Side-chain recognition between a minibinder and a SpoVT-AbrB domain-containing protein

The site on this target, a SpoVT-AbrB domain-containing protein from Bacillota, posed a mixed chemical problem. Acidic and basic side chains lay beside hydrophobic ones and a stretch of exposed loop backbone. A partner had to cover the nonpolar surface while compensating any polar groups that it deprived of water.

Target sequence: MEKRIAKIIVGAAGGTAGNGSKTYKISIPSAWIKEIGIDEKQREVELTFDGENIILSRLTTMTEFAEQKLALGHDVRAIRYYDEQKLCTLINVDFTDKTLKAENYTDHLIKTAFGKNALPTWSDLEAFLEERCIPRSRAGLREYLEAIGVEEYDPVEIIKKTQGRMAEDQQWLEMEVLG

Starting binder, 94 residues: GGEDDLLTKEDLEEIIRRFREEARRRGLSPDDLRRFNIFINRLSRLNGVNSPNDMTFDEAEKFVRELAEEILKRILENNPDMLEKLLRIVREVR

This is the structural model for those sequences.
């Protein structure tokens, strides 16, 4: 493990005195950048804040994410969100550790699962899947679930039965267990 | 333009708060309010605040227009000034 003391460079975001907007930058040792595989062609990185630490990581591809999680023996699935026959969003999901990575295949953001959100969370996935299901507050919900063979409200199980189809659009979901 | 034109999470929350206030002022029927809540939930889900491809206010305005026209069609037909009011809210939060 290597350590270094570095100084945060503080700048003003605007010209208005007292508004409190600031920018914060830090120089990262080039040897560390090279070692983790970041280069001038792919300069985007993931920043993770856990309440105490900020962690900078190389972005993985959809394939790398799935392969790494499968190698851990995790429950990894692909969810494909279509508009008719056109793929709009691919989501690779690790159901064991509740992580995911998504990629859009269309510029029509209203047809995508997460729009411009490049780092969707598990909560974002839950909200998306639930939106594709009968509302929890619908009268007759228990009878509906019995009719489709689902014991309790679980969007994943409901979508296995319905593919998330709704009267309002032509969109639907396909789920594949990977591995 | 540029980075100063990006929609923050706080901006989106304020837009949504004002959208709900507007729906309350109009006294939407229970069915129309259900459609409005679907619209709000989709808008909340599709923000890009946590990425370098964050949504600009111009993109947010276009997105609100497209989503409202798709989900709120009947409401907008019965409230012909509502779409422009929603778009004005986006611009005022900017």
């Amino acid at each position: 493990m290597e350590k270094r003391i570095a100084k945060i460079i503080v700048g003003a975001a605007g010209g208005t005195a007292g508004n409190g907007s600031k920018t914060y930058k830090i120089s990262i040792p080039s040897a560390w950048i090279k070692e983790i595989g970041i280069d001038e062609k792919q300069r985007e990185v993931e920043l993770t804040f856990d309440g105490e630490n900020i962690i900078l990581s190389r972005l993985t591809t959809m394939t790398e994410f799935a392969e790494q999680k499968l190698a851990l023996g995790h429950d990894v699935r692909a969810i494909r969100y279509y508009d008719e026959q056109k793929l709009c969003t691919l989501i690779n999901v690790d159901f064991t550790d509740k992580t995911l990575k998504a990629e859009n295949y269309t510029d029509h953001l209203i047809k995508t699962a997460f729009g411009k959100n490049a780092l969707p969370t598990w909560s974002d996935l839950e909200a998306f899947l639930e939106e594709r299901c009968i509302p929890r507050s619908r009268a007759g919900l228990r009878e509906y679930l019995e009719a489709i063979g689902v014991e309790e409200y679980d969007p994943v199980e409901i979508i296995k039965k319905t593919q998330g189809r709704m009267a309002e659009d032509q969109q639907w979901l396909e789920m594949e267990v990977l591995g | 333009g540029g980075e100063d034109d990006l929609l923050t999470k706080e901006d989106l929350e304020e837009i949504i708060r004002r959208f709900r206030e507007e729906a309350r002022r109009r006294g939407l029927s229970p069915d129309d309010l259900r459609r409005f809540n679907i619209f709000i939930n989709r808008l909340s889900r599709l923000n890009g605040v946590n990425s370098p491809n964050d949504m600009t206010f111009d993109e947010a305005e276009k997105f609100v227009r497209e989503l409202a026209e798709e989900i709120l069609k009947r409401i907008l037909e019965n409230n012909p000034d509502m779409l422009e009011k929603l778009l004005r809210i986006v611009r005022e939060v900017r």

All structures and binding outcomes here were computed, not measured, and these predictions would need testing by experiment. Each step made substitutions in the best binder so far, called the reference, which was initially the starting design.

Step 1. Ser51→Tyr altered a binder loop residue that hydrogen-bonded to the backbone of target Lys116 and rested against Ala118. In the calculation, it appeared to compromise binding severely. No reliable pose emerged, but a phenol ring probably could not fit where the small hydroxyl had approached the target's main chain.

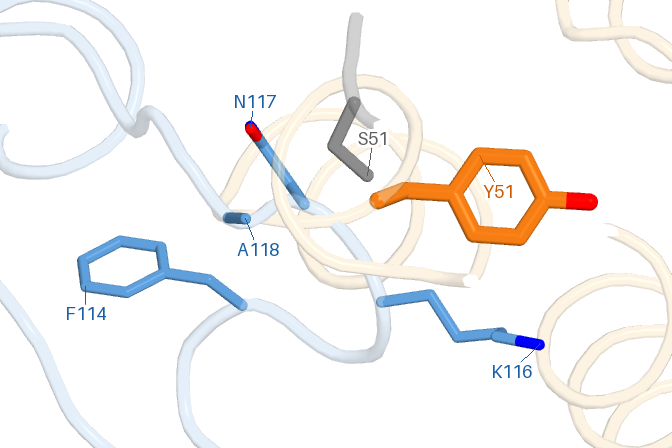
Ser51→Tyr is overlaid on the reference pose near target Phe114, Lys116, Asn117 and Ala118, with the old side chain gray, the new one orange and target residues blue. In every panel, a dashed line is a polar contact in that particular model; the description keeps to bonds found in a majority of the models.

Step 2. Arg42→Glu reversed a charge in binder helix 2. The arginine lay against target Glu131 and formed salt bridges with it and Asp169, although target Arg132 was also close. Modelling placed the variant far below the reference. Its placement was uncertain; presumably the carboxylate turned two attractions into repulsions.

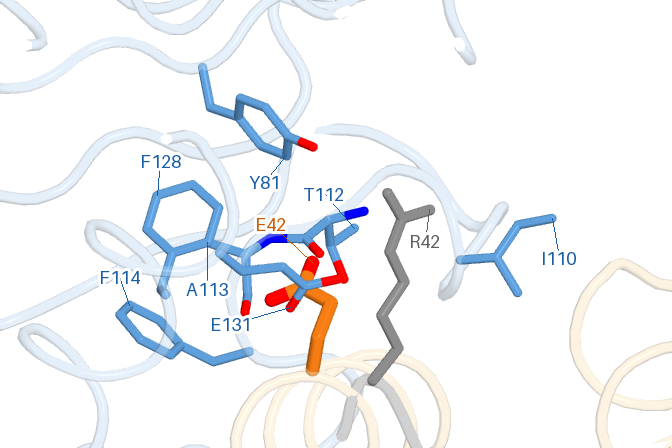
Arg42→Glu is overlaid on the reference pose near target Ile110, Phe114, Phe128 and Glu131.

Step 3. Arg42→His was combined with Phe63→Ile in helix 3, where the phenyl ring had covered target Leu109 and Ile110. Binding was expected to decrease relative to the reference, and no dependable complex was obtained. Histidine is short and mostly neutral, while isoleucine offers less surface than phenylalanine, so either change could have contributed.

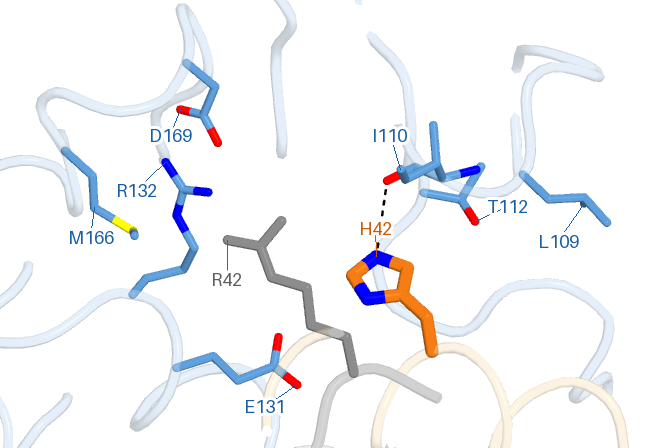
Arg42→His is shown with target Glu131, Arg132, Met166 and Asp169.

Step 4. Arg42→Ser put a small hydroxyl in place of the group bridging target Glu131 and Asp169. The predicted outlook for binding was strongly negative, with the pose unresolved. Because serine brought no negative charge, losing the arginine's reach and ion pairs seemed sufficient for a large penalty.

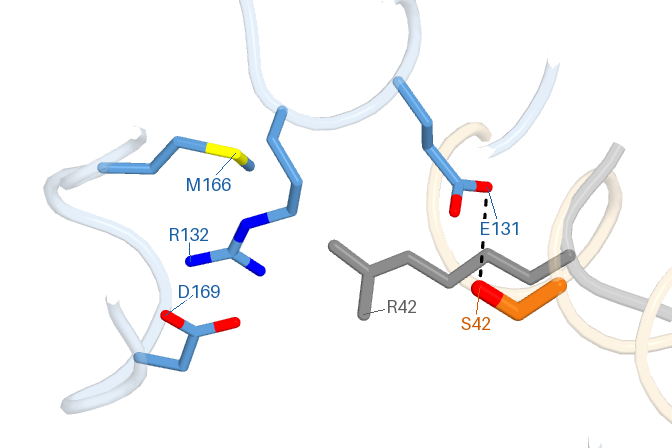
Arg42→Ser appears beside target Glu131, Arg132, Met166 and Asp169.

Step 5. Asn47→Asp changed a helix 2 amide that only grazed target Lys116 and Asn117. The computed effect on binding was detrimental, and the variant had no well-defined pose. Such slight contacts did not explain the result, though a carboxylate costs more to desolvate than an amide.

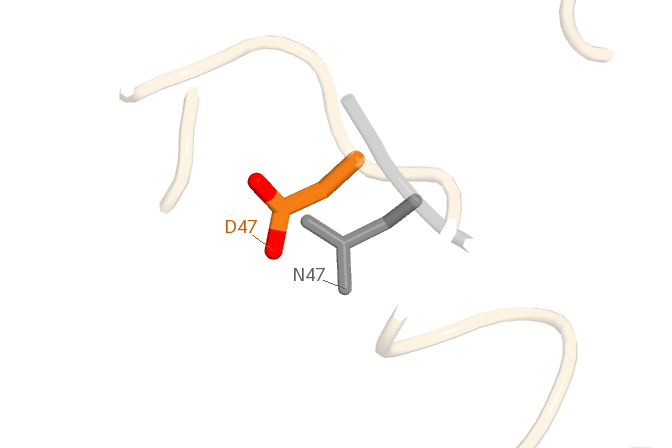
Asn47→Asp is shown with no target residue near enough to draw.

Step 6. Gly48→Asp added a side chain at a loop position in marginal contact with target Lys116. According to the model, it appeared to weaken binding. New contacts could not be assigned. The loop may have depended on glycine's conformational freedom, or had little room for a charged group.

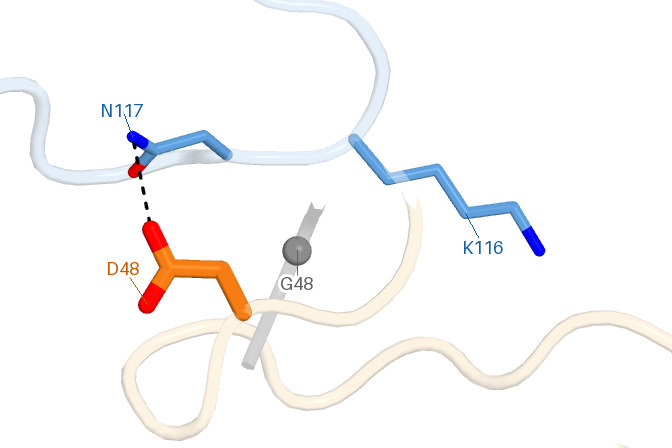
Gly48→Asp is shown near target Lys116 and Asn117.

Step 7. Arg42→Ile and Glu59→Leu replaced two charged residues with hydrophobic ones. The arginine had paired with target Glu131 and Asp169, and the helix 3 glutamate had lain against target Lys116 in a salt bridge. The prediction put the pair well below the reference, without a trustworthy pose. Nonpolar surface apparently could not replace the ion pairs, although the share due to position 59 was not isolated.

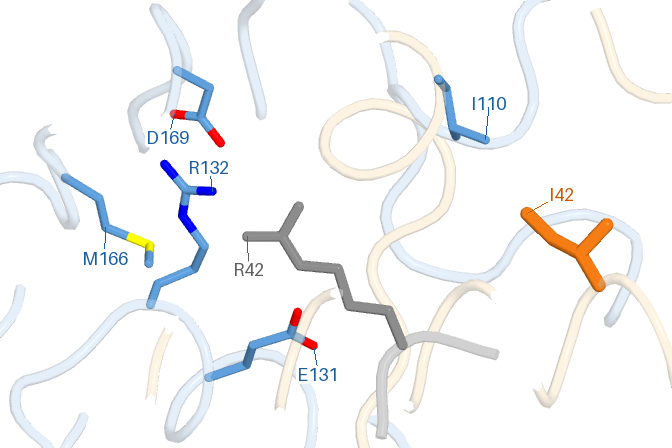
Arg42→Ile is superimposed on the reference pose near target Ile110, Glu131 and Asp169.

Step 8. Ser51→Ile and Pro52→Asp changed adjacent loop residues. The serine had bonded to the backbone of target Lys116, while the proline just brushed target Glu44. Binding was expected to fall sharply, and the geometry remained uncertain. Loss of the hydroxyl, added bulk and a looser loop were all plausible causes.

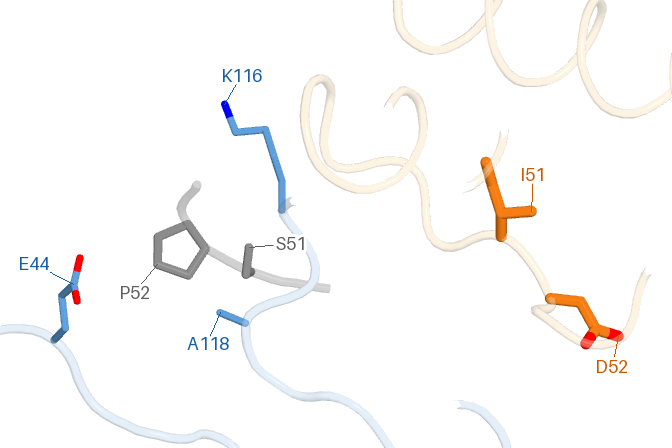
Ser51→Ile and Pro52→Asp are overlaid on the reference pose with target Glu44, Lys116 and Ala118.

Step 9. Gly48→Ser and Ser51→Asp altered two loop contacts with target Lys116, a glancing touch and a hydrogen bond to its backbone. The modelled outlook was unfavorable, with no secure binding mode. Both changes were modest in size, suggesting that the loop was sensitive to flexibility or charge, but their effects could not be separated.

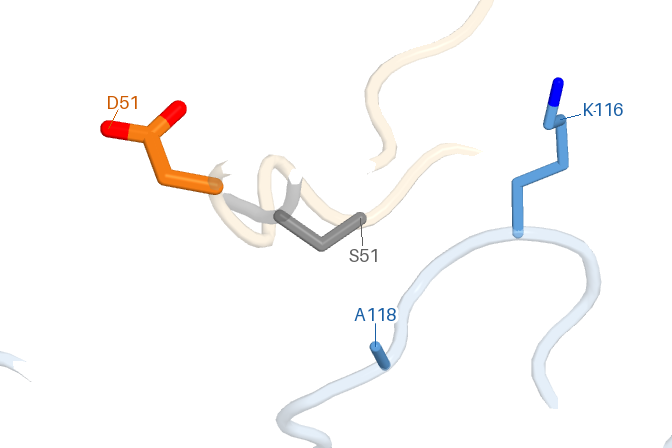
Ser51→Asp is laid onto the reference pose beside target Lys116 and Ala118.

Step 10. Arg35→His and Arg42→Asn exchanged two helix 2 arginines, the first paired with target Glu168 and the second with Glu131 and Asp169. The predicted effect was adverse, and no firm pose resulted. Less positive charge opposite these acids was the likely cause. The contacts did not explain why the penalty was milder than for Arg42→Ser alone.

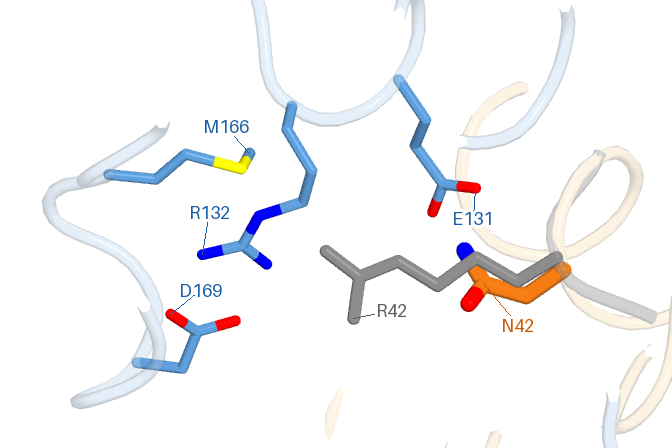
Arg42→Asn is superimposed on the reference pose with target Glu131, Arg132 and Asp169.

Step 11. Arg45→Trp and Leu46→Val were made together in helix 2. The arginine had hydrogen-bonded to the backbone of target Ala113, leaned on Phe128 and paired with Glu131; the leucine had contacted target Phe114 and Gly115. By calculation, the pair appeared to impair binding, leaving the pose in doubt. Tryptophan could not reproduce the salt bridge, a plausible cause, though this step did not separate the substitutions.

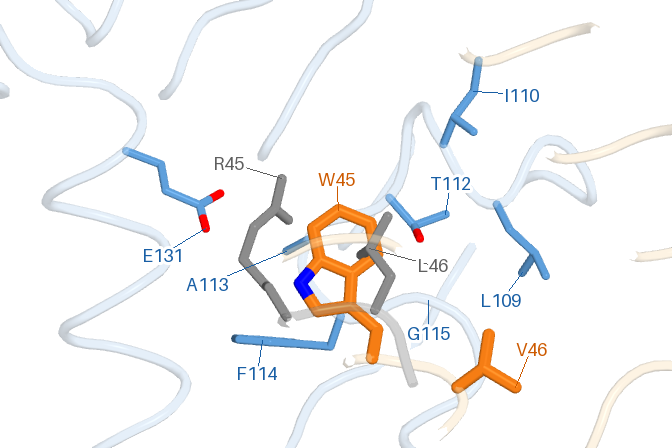
Arg45→Trp and Leu46→Val are shown with target Ala113, Phe114, Gly115 and Glu131.

Step 12. Arg45→Asn alone shortened the side chain that reached target Ala113, Phe128 and Glu131. Modelling ranked it below the reference and gave no reliable contacts. As with tryptophan, the replacement probably failed to match arginine's combination of length, charge and hydrogen-bond donors.

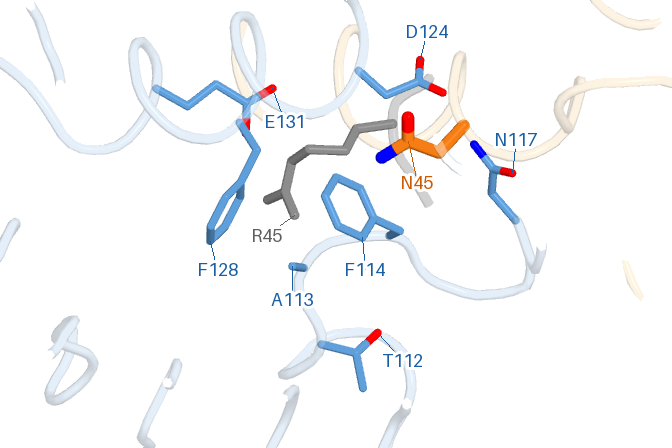
Arg45→Asn appears with target Ala113, Asp124, Phe128 and Glu131.

Step 13. Gly48→Glu placed a longer acid at the loop position that skimmed target Lys116. Binding was expected to drop far below that of the reference, still the starting design. The pose was undetermined. Every variant with a side chain here had fared worse, consistent with a need for glycine's compactness or flexibility; glutamate may also have been repelled by target Asp124.

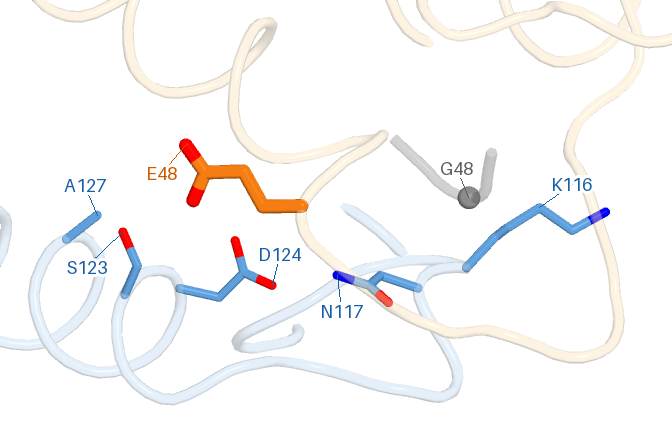
Gly48→Glu is overlaid on the reference pose near target Lys116, Asn117 and Asp124.

Step 14. Asn47→Ala trimmed the helix 2 residue that lightly touched target Lys116 and Asn117. The predicted outlook was positive, and the variant became the reference. Alanine made the same faint contacts, but neighboring binder Leu46 gained a backbone-to-backbone hydrogen bond with target Lys116. Alanine favors helices more than asparagine or aspartate does, so it may have helped by settling the local main chain.

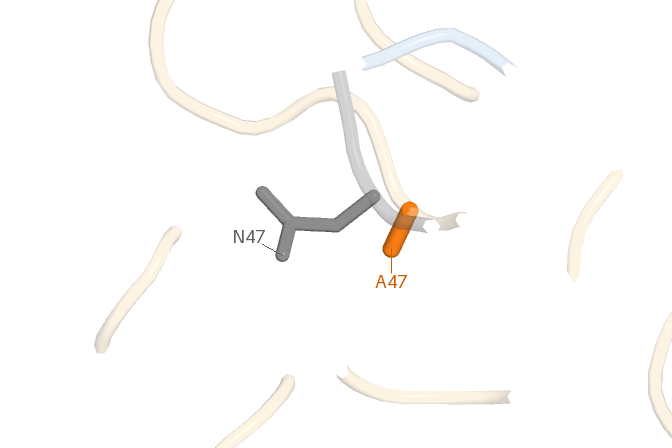
Asn47→Ala is shown without target residues, none being close enough to draw.

Step 15. Ile38→Arg and Leu46→Val were introduced into helix 2. The isoleucine had scarcely reached target Glu131, while the leucine contacted target Ile110, Phe114 and Gly115 and bonded to the Lys116 backbone. The computed effect was favorable, and both were carried forward. Arg38 hydrogen-bonded to the backbone of target Glu131, and Val46 kept the Gly115 contact and the backbone bond. Binder Arg42 exchanged its Glu131 salt bridge for hydrogen bonds to target Gln171 and the Ile110 backbone, also nearing the like charge of Lys111. The added polar bonds may have outweighed the lost contacts, but neither substitution could be credited alone.

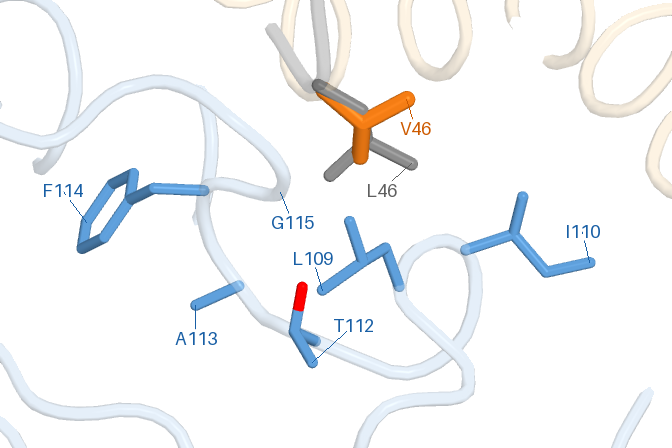
Leu46→Val is shown beside target Ile110, Phe114 and Gly115.

Step 16. Asp54→Pro changed a loop residue in slight contact with target Lys116. In the model it appeared to strengthen binding, and the variant became the reference. Proline itself remained peripheral. However, binder Arg42 regained its salt bridge with target Glu131 and no longer lay close to Lys111 or Arg132, while binder Arg45 gained contact with target Phe114 and a hydrogen bond from its backbone to Asn117. Binder Arg34 also lost its proximity to target Arg138. A stiffer loop may have seated the whole interface more favorably.

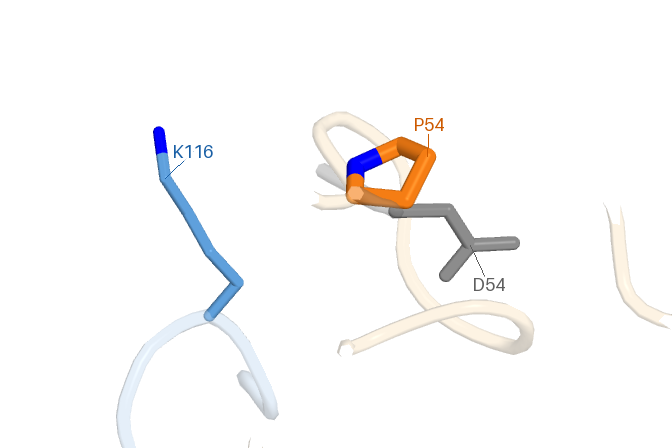
Asp54→Pro is shown near target Lys116.

Step 17. Glu66→Tyr put an aromatic ring at a helix 3 position on the fringe of target His108 and Ile110. The calculation placed it below the reference, and it was not retained. Tyrosine lay against Ile110, but binder Phe63 lost contact with target Leu109, binder Leu67 left Ile110, and binder Met55 shifted from Leu109 to Lys116. The new contact apparently came at the expense of an established hydrophobic cluster.

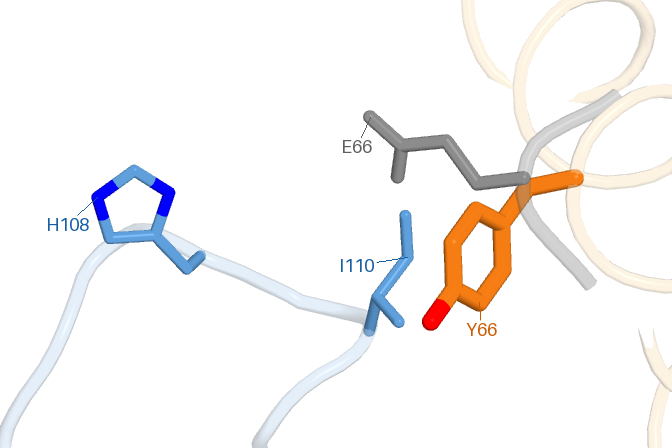
Glu66→Tyr appears beside target His108 and Ile110.

The best design was that of step 16, carrying Ile38→Arg, Leu46→Val, Asn47→Ala and Asp54→Pro. Its interface was modelled with confidence, and its predicted binding was far better than that of the starting design.

Final sequence: GGEDDLLTKEDLEEIIRRFREEARRRGLSPDDLRRFNRFINRLSRVAGVNSPNPMTFDEAEKFVRELAEEILKRILENNPDMLEKLLRIVREVR

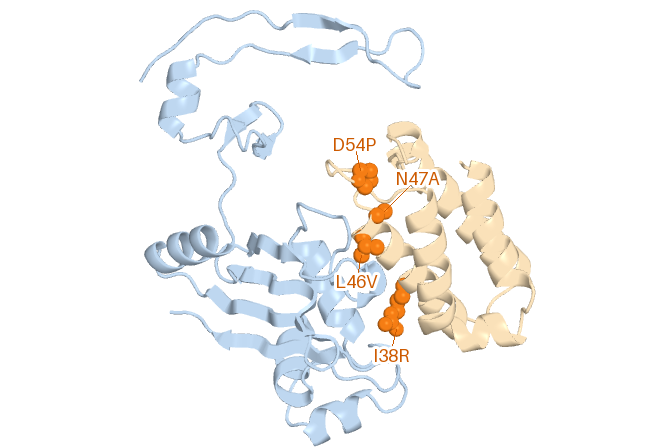
The whole final complex is shown with the target pale blue, the binder pale orange and side chains that differ from the start as orange spheres.

The predictions favored a binder with arginines at positions 42 and 45, each pairing with target Glu131 while hydrogen-bonding to target backbone, at Ile110 and Ala113 respectively. Along the target loop from Phe114 to Ala118, they favored a close fit: an aliphatic residue at binder position 46 with its backbone bonded to target Lys116, alanine at 47, glycine at 48, serine at 51 and proline at 54. Valine at 46 and arginine at 38 were supported only as a pair.

In the final model, binder Met55, Phe63 and Leu67 provided hydrophobic cover for target Leu109 and Ile110, binder Glu59 paired with target Lys116, and binder Arg34 hydrogen-bonded to target Ser137, although none of these was tested singly. The predictions argued against replacing either central arginine, placing acids at 47 or 48, enlarging residue 51, or adding a ring at 66 beside the existing hydrophobic cluster.